Interviewer: What is the target, and where does the binder sit on it?

Designer: It is a helix-turn-helix transcriptional regulator of the XRE family from Geobacteraceae, or possibly one domain of it. The binder, a nanobody, is modelled against a mostly helical surface and its neighbouring loops.

Interviewer: The target sequence is: MQSKNVSFGTYIAEVRKAKTMSQKEVAAKLDISPQYLNDIEHDKRSPSSPQLIDLLATTLEISADYLSYLAGRIPEEVKERKLDPVTFEKAMVAFRKATEKK

The starting nanobody is: QVQLQESGGGLVQAGGSLRLSCAASGSISDDEYAGWYRQAPGKQREFVAISKRRKTLYAGSVKGRFTISRDNAKNTVYLQMNSLEPEDTAVYYCNVFGDTTNYWGQGTQVTVSA

Folding the sequences together gives this model.
């Protein structure tokens, strides 16, 4: 049995089910098709925009930053800062330090 | 192509109300989301409210106090802010986005004093 592997789609599906929400209910709140949400939950498609990640996070009451991480994306607000290489490296040093296991 | 201009910000006492407007220079498509984000000093920009067609969605911190509305004939999006709290102090940004589009306004300052 493999280690637990959290993907964007599996996390969304897990949280949705824990809140007893149907795919149809969530899709209606976002004004997307239930099939599109199903494709996202099965990792067949990615959200079409960073704002859709915000809407998913709001609907499910979870972290938009964490969803961006699971989607392999930098949060849009961070991208808009247009970090230079030196500042980016400093941020990565801080990130690695904060996520270090002891 | 589309330019967004916010207005209606200002200084208000806690408990007060403000109405923000976002005028678009062109038509906003039915398939586009139109809404508001905000950014307080030293914090991340955060989602506030969005509308698409007849659907609306609000951040939990503003639900029941803020109301988004949209006037397609005027290409304008509104945010009615009631029961304002000092924690609502931020620059408020209008955003219109879709599958291939992403437009932001320059922001309007809202300051809520105790």
């Amino acid at each position: 049995m493999q280690s637990k592997n959290v993907s964007f789609g599996t996390y969304i599906a897990e949280v949705r089910k824990a809140k007893t929400m149907s795919q149809k209910e969530v899709a209606a709140k976002l004004d997307i098709s239930p099939q599109y949400l199903n494709d996202i939950e099965h990792d067949k498609r990615s959200p079409s925009s960073p704002q859709l990640i915000d809407l998913l996070a709001t609907t499910l009451e979870i972290s938009a930053d964490y969803l961006s991480y699971l989607a392999g994306r930098i949060p849009e607000e961070v991208k808009e800062r247009k970090l230079d290489p030196v500042t980016f490296e400093k941020a990565m040093v801080a990130f690695r330090k904060a996520t270090e296991k002891k | 192509q589309v330019q967004l201009q916010e207005s209606g910000g200002g200084l208000v006492q806690a408990g007060g109300s403000l109405r923000l407007s976002c005028a678009a220079s062109g038509s906003i498509s039915d398939d586009e989301y139109a809404g508001w984000y905000r950014q307080a000093p030293g914090k991340q920009r955060e989602f506030v409210a969005i509308s698409k067609r007849r659907k609306t969605l609000y951040a939990g911190s503003v639900k029941g106090r803020f109301t988004i509305s949209r006037d397609n004939a005027k290409n304008t999006v509104y945010l009615q802010m009631n029961s304002l709290e000092p924690e609502d102090t931020a620059v408020y940004y209008c955003n219109v986005f879709g599958d291939t589009t992403n437009y932001w306004g320059q922001g309007t300052q809202v300051t809520v004093s105790a």

How do they meet?

Designer: Numbering runs sequentially along each chain, without an antibody scheme. Framework and CDR residues of the binder cover a target helix bearing Gln51, Asp54, Leu55 and Thr58, while CDR1 and CDR2 reach the target's Leu30 and Asp31. The structures, and every verdict on whether a mutation helps or hurts binding, are computed rather than measured.

Interviewer: What happens with the binder mutations tyrosine 33 to methionine and lysine 52 to glutamate?

Designer: That variant scores below the start, which remains the running best. Tyr33 in CDR1 hydrogen-bonds to the backbone of target Leu30 and touches Leu55, while Lys52 in CDR2 forms a salt bridge and a backbone hydrogen bond with target Asp31. The variant has no reliable pose. Losing the hydroxyl and placing an acid near Asp31 could each be costly.

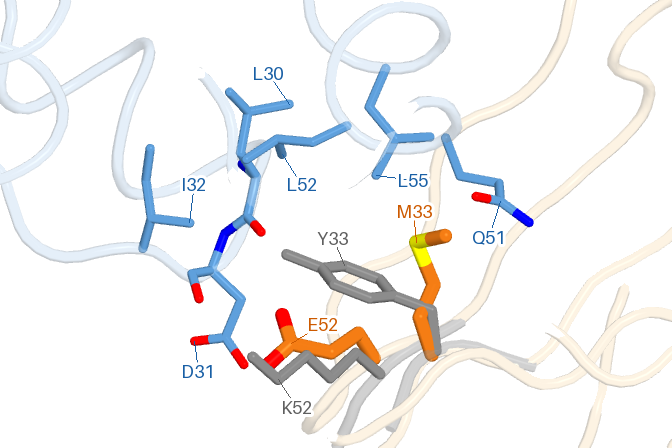
Tyrosine 33 to methionine and lysine 52 to glutamate are overlaid on the earlier pose, with old side chains gray, new ones orange and target residues, including Leu30, Asp31 and Leu55, blue. In every panel, a dashed line is a polar contact in that particular model; a bond that most other predictions lack is treated as absent in the text.

Interviewer: And glutamate 32 to leucine with tyrosine 58 to phenylalanine?

Designer: This pair is predicted to bind more tightly and becomes the running best. Position 32 in CDR1 makes no stable target contact before or after, and either ring at position 58 in CDR2 only grazes the target's Thr58. The contacts don't explain the gain.

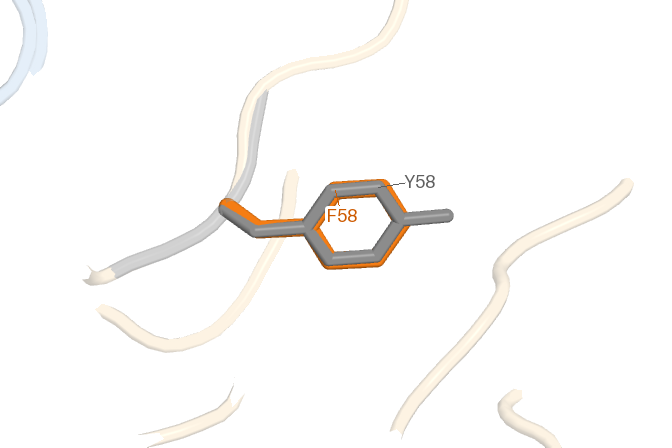
Tyrosine 58 to phenylalanine is shown, with no target residue near enough to draw.

Interviewer: What about arginine 53 to lysine with phenylalanine 97 to tyrosine?

Designer: It scores far below the running best. Arg53 in CDR2 forms a salt bridge with target Asp31, and Phe97 in CDR3 rests against target Gln51. Both mutations are conservative, yet the variant cannot be placed with confidence, and their effects can't be separated.

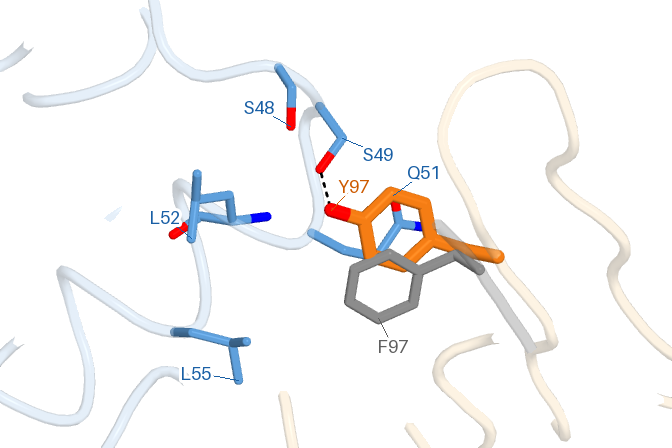
Phenylalanine 97 to tyrosine appears beside target Ser49, Gln51 and Leu55.

Interviewer: And phenylalanine 97 to leucine alone?

Designer: It is predicted to bind far more weakly, with no dependable pose. Leucine is still hydrophobic, which suggests that the ring's size or flat face matters against target Gln51.

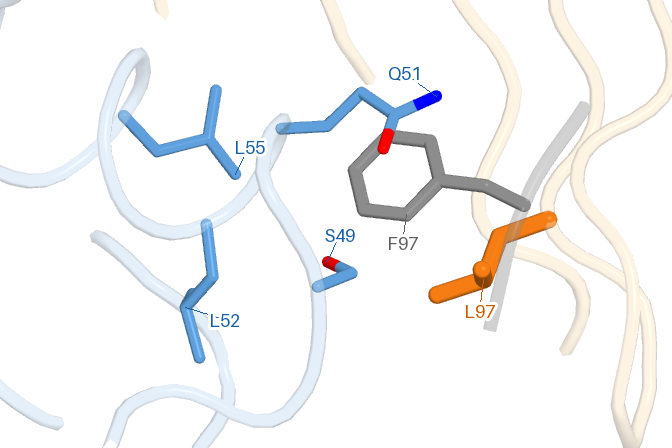
Phenylalanine 97 to leucine is overlaid on the earlier pose near target Gln51 and Leu55.

Interviewer: How does leucine 57 to glutamine fare with phenylalanine 97 to serine?

Designer: It comes out far behind in the prediction. Leu57 in CDR2 lies against target Leu55 and Thr58. Both replacements are polar and may give up nonpolar packing on the helix, though the new contacts are uncertain.

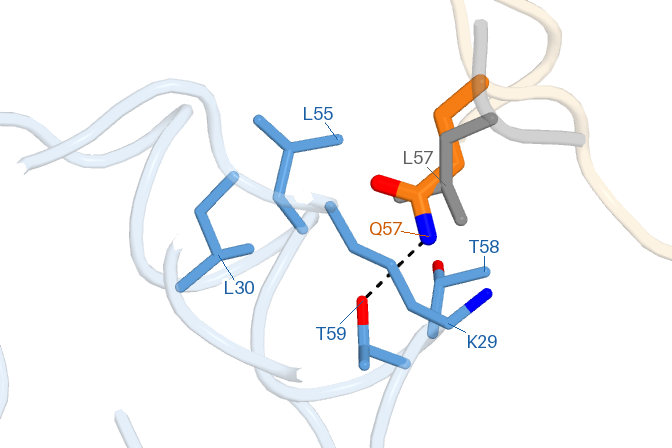
Leucine 57 to glutamine is shown with target Leu30, Leu55 and Thr58.

Interviewer: What of isoleucine 50 to valine with arginine 54 to lysine?

Designer: The variant scores above the running best, so both CDR2 mutations carry forward. Valine keeps isoleucine's contact with target Leu55, and neither residue at position 54 holds a steady contact. The smaller side chain may fit more easily, but the contacts reveal no clear cause.

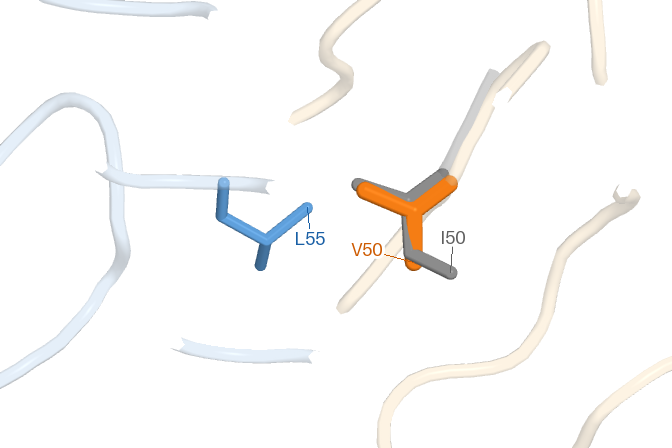
Isoleucine 50 to valine is shown next to target Leu55.

Interviewer: And asparagine 102 to glycine?

Designer: That is predicted to bind worse. Asn102 in CDR3 hydrogen-bonds to target Gln51, whereas glycine makes no lasting contact. Elsewhere, binder Phe97 gains contact with target Leu55, and Lys52 loses its salt bridge to Asp31. The missing amide plausibly contributes to the drop.

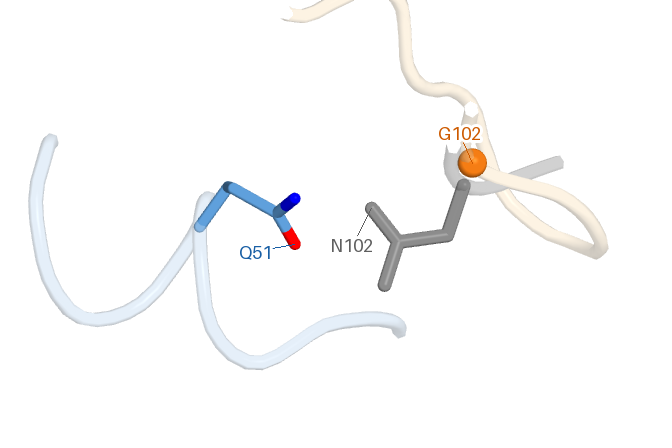
Asparagine 102 to glycine appears beside target Gln51.

Interviewer: Suppose phenylalanine 97 to leucine comes with aspartate 99 to leucine?

Designer: The pair scores far below the running best, where Asp99 in CDR3 hydrogen-bonds to Ser48 in a target loop. Leucine's side chain cannot make that bond, and no convincing pose emerges. Since Leu97 is damaging alone, the cost of changing Asp99 is unknown.

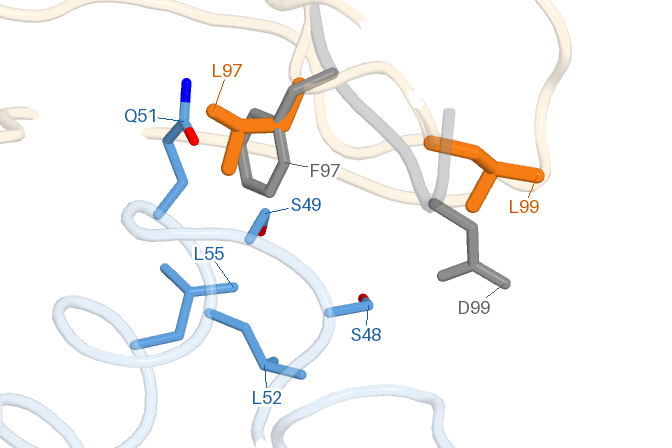
Phenylalanine 97 to leucine and aspartate 99 to leucine are overlaid on the earlier pose near target Ser48 and Gln51.

Interviewer: What does phenylalanine 97 to isoleucine do?

Designer: It is predicted to bind far worse, and its placement is unresolved. Like leucine, this branched side chain seems a poor substitute for a ring against target Gln51.

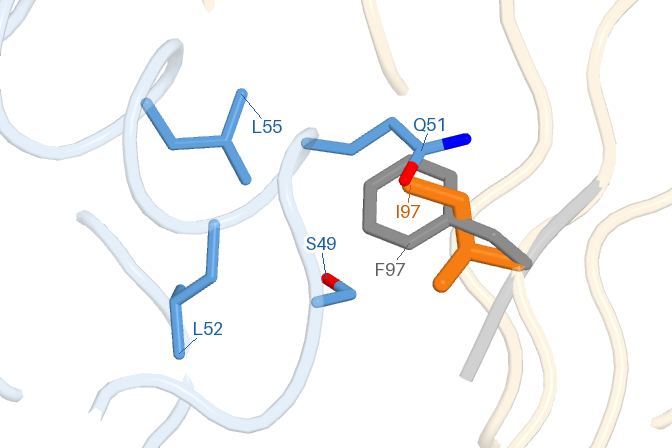
Phenylalanine 97 to isoleucine is laid onto the earlier pose by target Gln51 and Leu55.

Interviewer: And lysine 52 to leucine?

Designer: The prediction puts it far behind, with no trustworthy pose. Lys52 lies along target Asp31, pairs with its charge and hydrogen-bonds to its backbone. Leucine could offer only the packing, so the amino group probably matters.

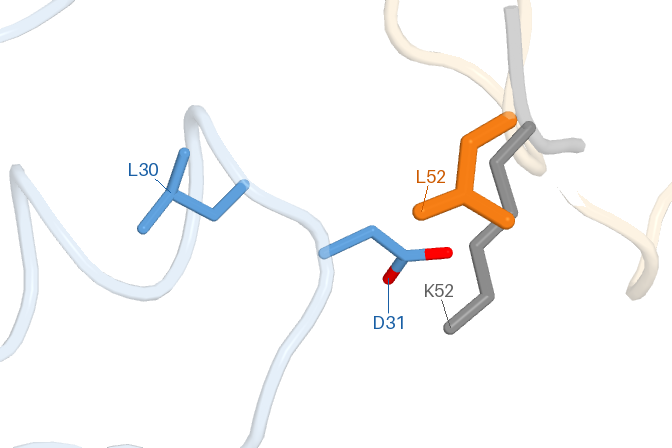
Lysine 52 to leucine is overlaid on the earlier pose beside target Leu30 and Asp31.

Interviewer: How about leucine 57 to proline with asparagine 102 to leucine?

Designer: That scores far below the running best and cannot be positioned reliably. Proline may distort the backbone where Leu57 meets target Leu55 and Thr58, while Leu102 lacks the amide that bonds to target Gln51. Either could be responsible.

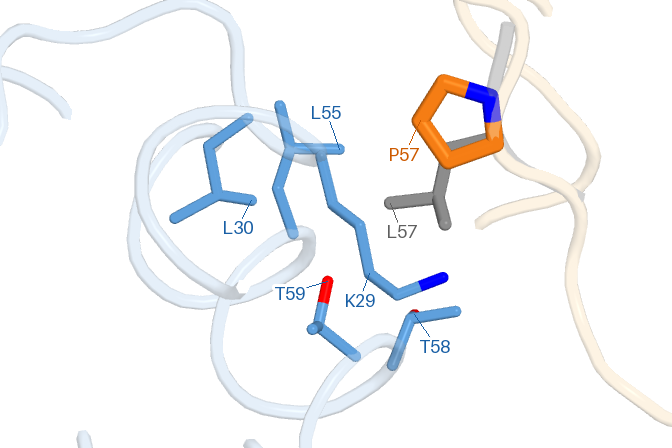
Leucine 57 to proline is laid onto the earlier pose near target Leu55 and Thr58.

Interviewer: And phenylalanine 97 to asparagine?

Designer: It is predicted to bind far more weakly. An amide could in principle hydrogen-bond to target Gln51, but no firm pose appears, suggesting that it cannot replace the ring's packing.

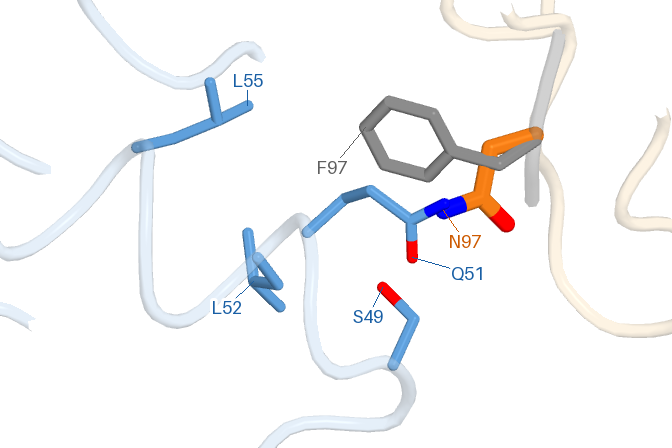
Phenylalanine 97 to asparagine is overlaid on the earlier pose with target Gln51 and Leu55.

Interviewer: What about leucine 57 to isoleucine with asparagine 95 to glutamate?

Designer: This comes out far behind in the prediction, its pose uncertain. Asn95 in CDR3 touches and hydrogen-bonds to target Gln51. Glutamate adds charge and removes a hydrogen-bond donor, while isoleucine shifts the branch point facing target Leu55 and Thr58. Either might spoil the fit.

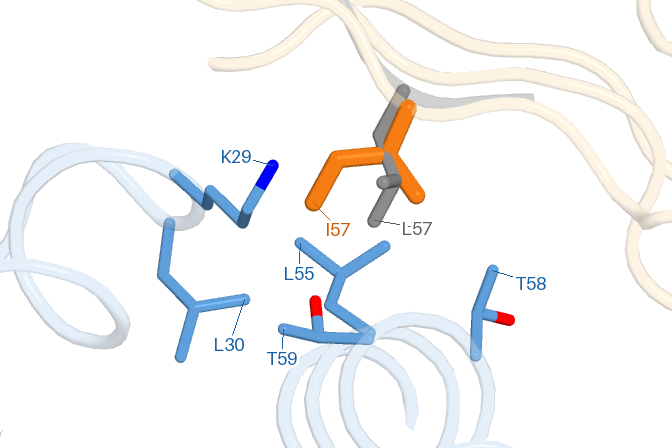
Leucine 57 to isoleucine is laid onto the earlier pose beside target Leu55 and Thr58.

Interviewer: And lysine 52 to glycine with lysine 55 to isoleucine?

Designer: The variant is predicted to bind worse. Gly52 only brushes target Asp31, while Ile55 in CDR2 keeps lysine's contact with Asp31 and adds target Lys29. Binder Tyr33 now touches Asp31 and bonds to its backbone, and Arg53 trades its salt bridge for a hydrogen bond from its own backbone. These gains apparently don't cover the losses.

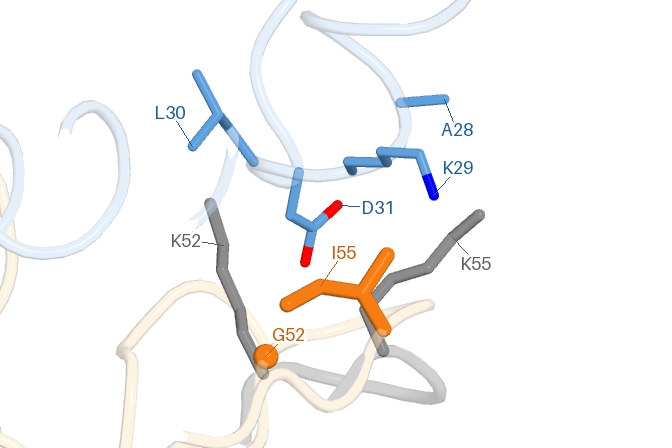
Lysine 52 to glycine and lysine 55 to isoleucine appear with target Lys29, Leu30 and Asp31.

Interviewer: What happens with valine 50 to isoleucine and leucine 57 to alanine?

Designer: It scores far below the running best and has no settled pose. Ile50 touches target Leu55 in earlier designs, as valine does, so suspicion falls more on alanine, probably too short to reach Leu55 and Thr58. Neither mutation is isolated, though.

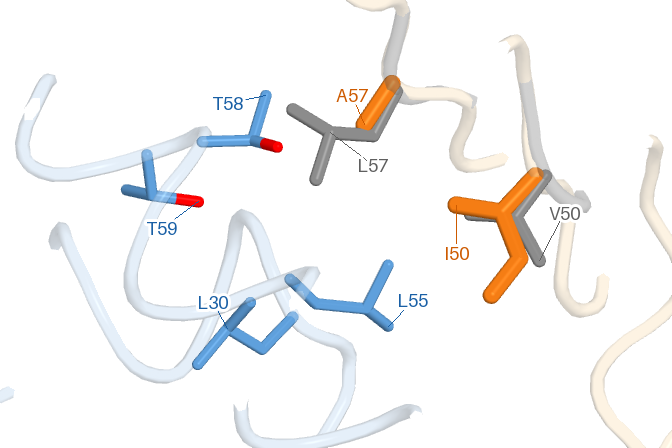
Valine 50 to isoleucine and leucine 57 to alanine are overlaid on the earlier pose near target Leu55 and Thr58.

Interviewer: And phenylalanine 97 to arginine with aspartate 99 to glutamate?

Designer: That pair is predicted to bind far worse. A flexible, charged side chain replaces the ring on target Gln51, and the acid that bonds to target Ser48 grows longer. Both could disturb CDR3, but the pose is too uncertain to tell.

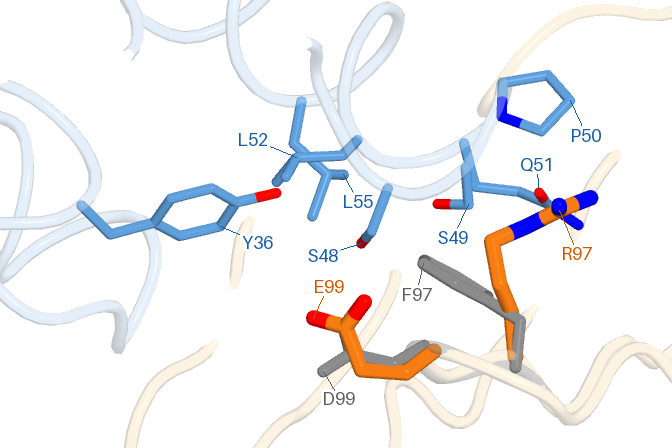
Phenylalanine 97 to arginine and aspartate 99 to glutamate are laid onto the earlier pose by target Ser48, Gln51 and Leu55.

Interviewer: How does lysine 55 to methionine fare?

Designer: It comes out ahead in the prediction and becomes the running best. Methionine keeps the contact with target Asp31 and adds Leu30, which plausibly suits a long, uncharged side chain. Binder Lys52 loses its salt bridge to Asp31, so that pairing appears dispensable here.

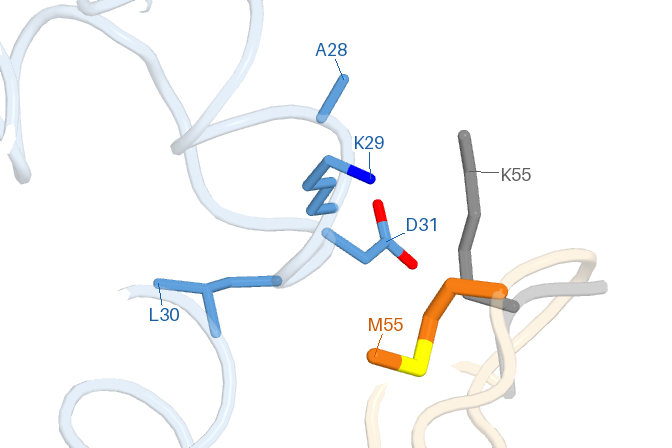
Lysine 55 to methionine is shown with target Lys29, Leu30 and Asp31.

Interviewer: And arginine 53 to serine with leucine 57 to histidine?

Designer: This scores far below the running best. Ser53 loses the salt bridge and hardly reaches target Asp31. His57 keeps target Thr58 and gains a hydrogen bond to Thr59, but leaves Leu55. Binder Met55 also loses Leu30, although Lys52 regains its salt bridge. The new polar contacts seem insufficient compensation.

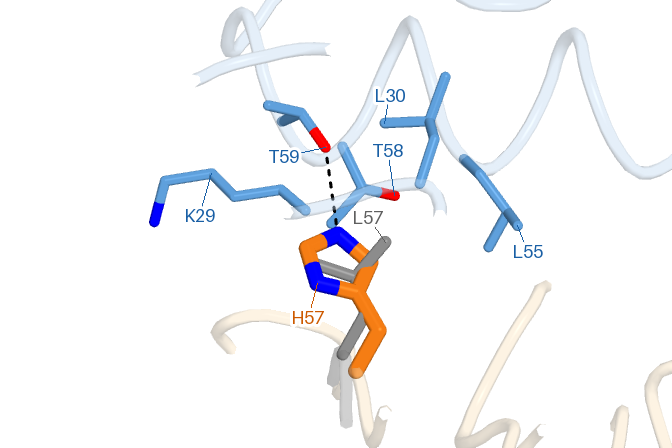
Leucine 57 to histidine appears beside target Leu55, Thr58 and Thr59.

Interviewer: Which design is best overall?

Designer: The one combining glutamate 32 to leucine, isoleucine 50 to valine, arginine 54 to lysine, lysine 55 to methionine and tyrosine 58 to phenylalanine. It is predicted to bind far better than the start, with a confidently modelled interface.

Its sequence is: QVQLQESGGGLVQAGGSLRLSCAASGSISDDLYAGWYRQAPGKQREFVAVSKRKMTLFAGSVKGRFTISRDNAKNTVYLQMNSLEPEDTAVYYCNVFGDTTNYWGQGTQVTVSA

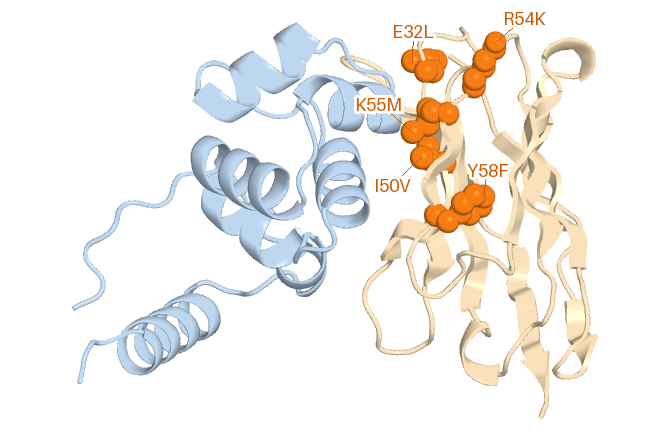
The whole final complex shows the target in pale blue and the binder in pale orange, with side chains that differ from the start as orange spheres.

Interviewer: So what does this target want from a binder?

Designer: Around target Gln51, the predictions favor the binder's Phe97 ring and the hydrogen-bonding amides of Asn95 and Asn102, with Asp99 bonding to target Ser48 and Tyr37 to target Asp54. Over target Leu55, they favor nonpolar cover from Phe47, Val50 and Leu57, although the framework residues Tyr37 and Phe47 are never varied.

At target Leu30 and Asp31, they favor Tyr33 and Lys52 as hydrogen-bond donors to the backbone, Arg53 for its salt bridge, and Met55 for packing. Only Met55 has its benefit shown in isolation.

They argue against replacing Phe97, even with leucine or isoleucine, and against removing the amino group of Lys52 or the amide of Asn102. Every variant that changes Leu57 also falls far behind, though always alongside another mutation, so keeping leucine there is the cautious reading.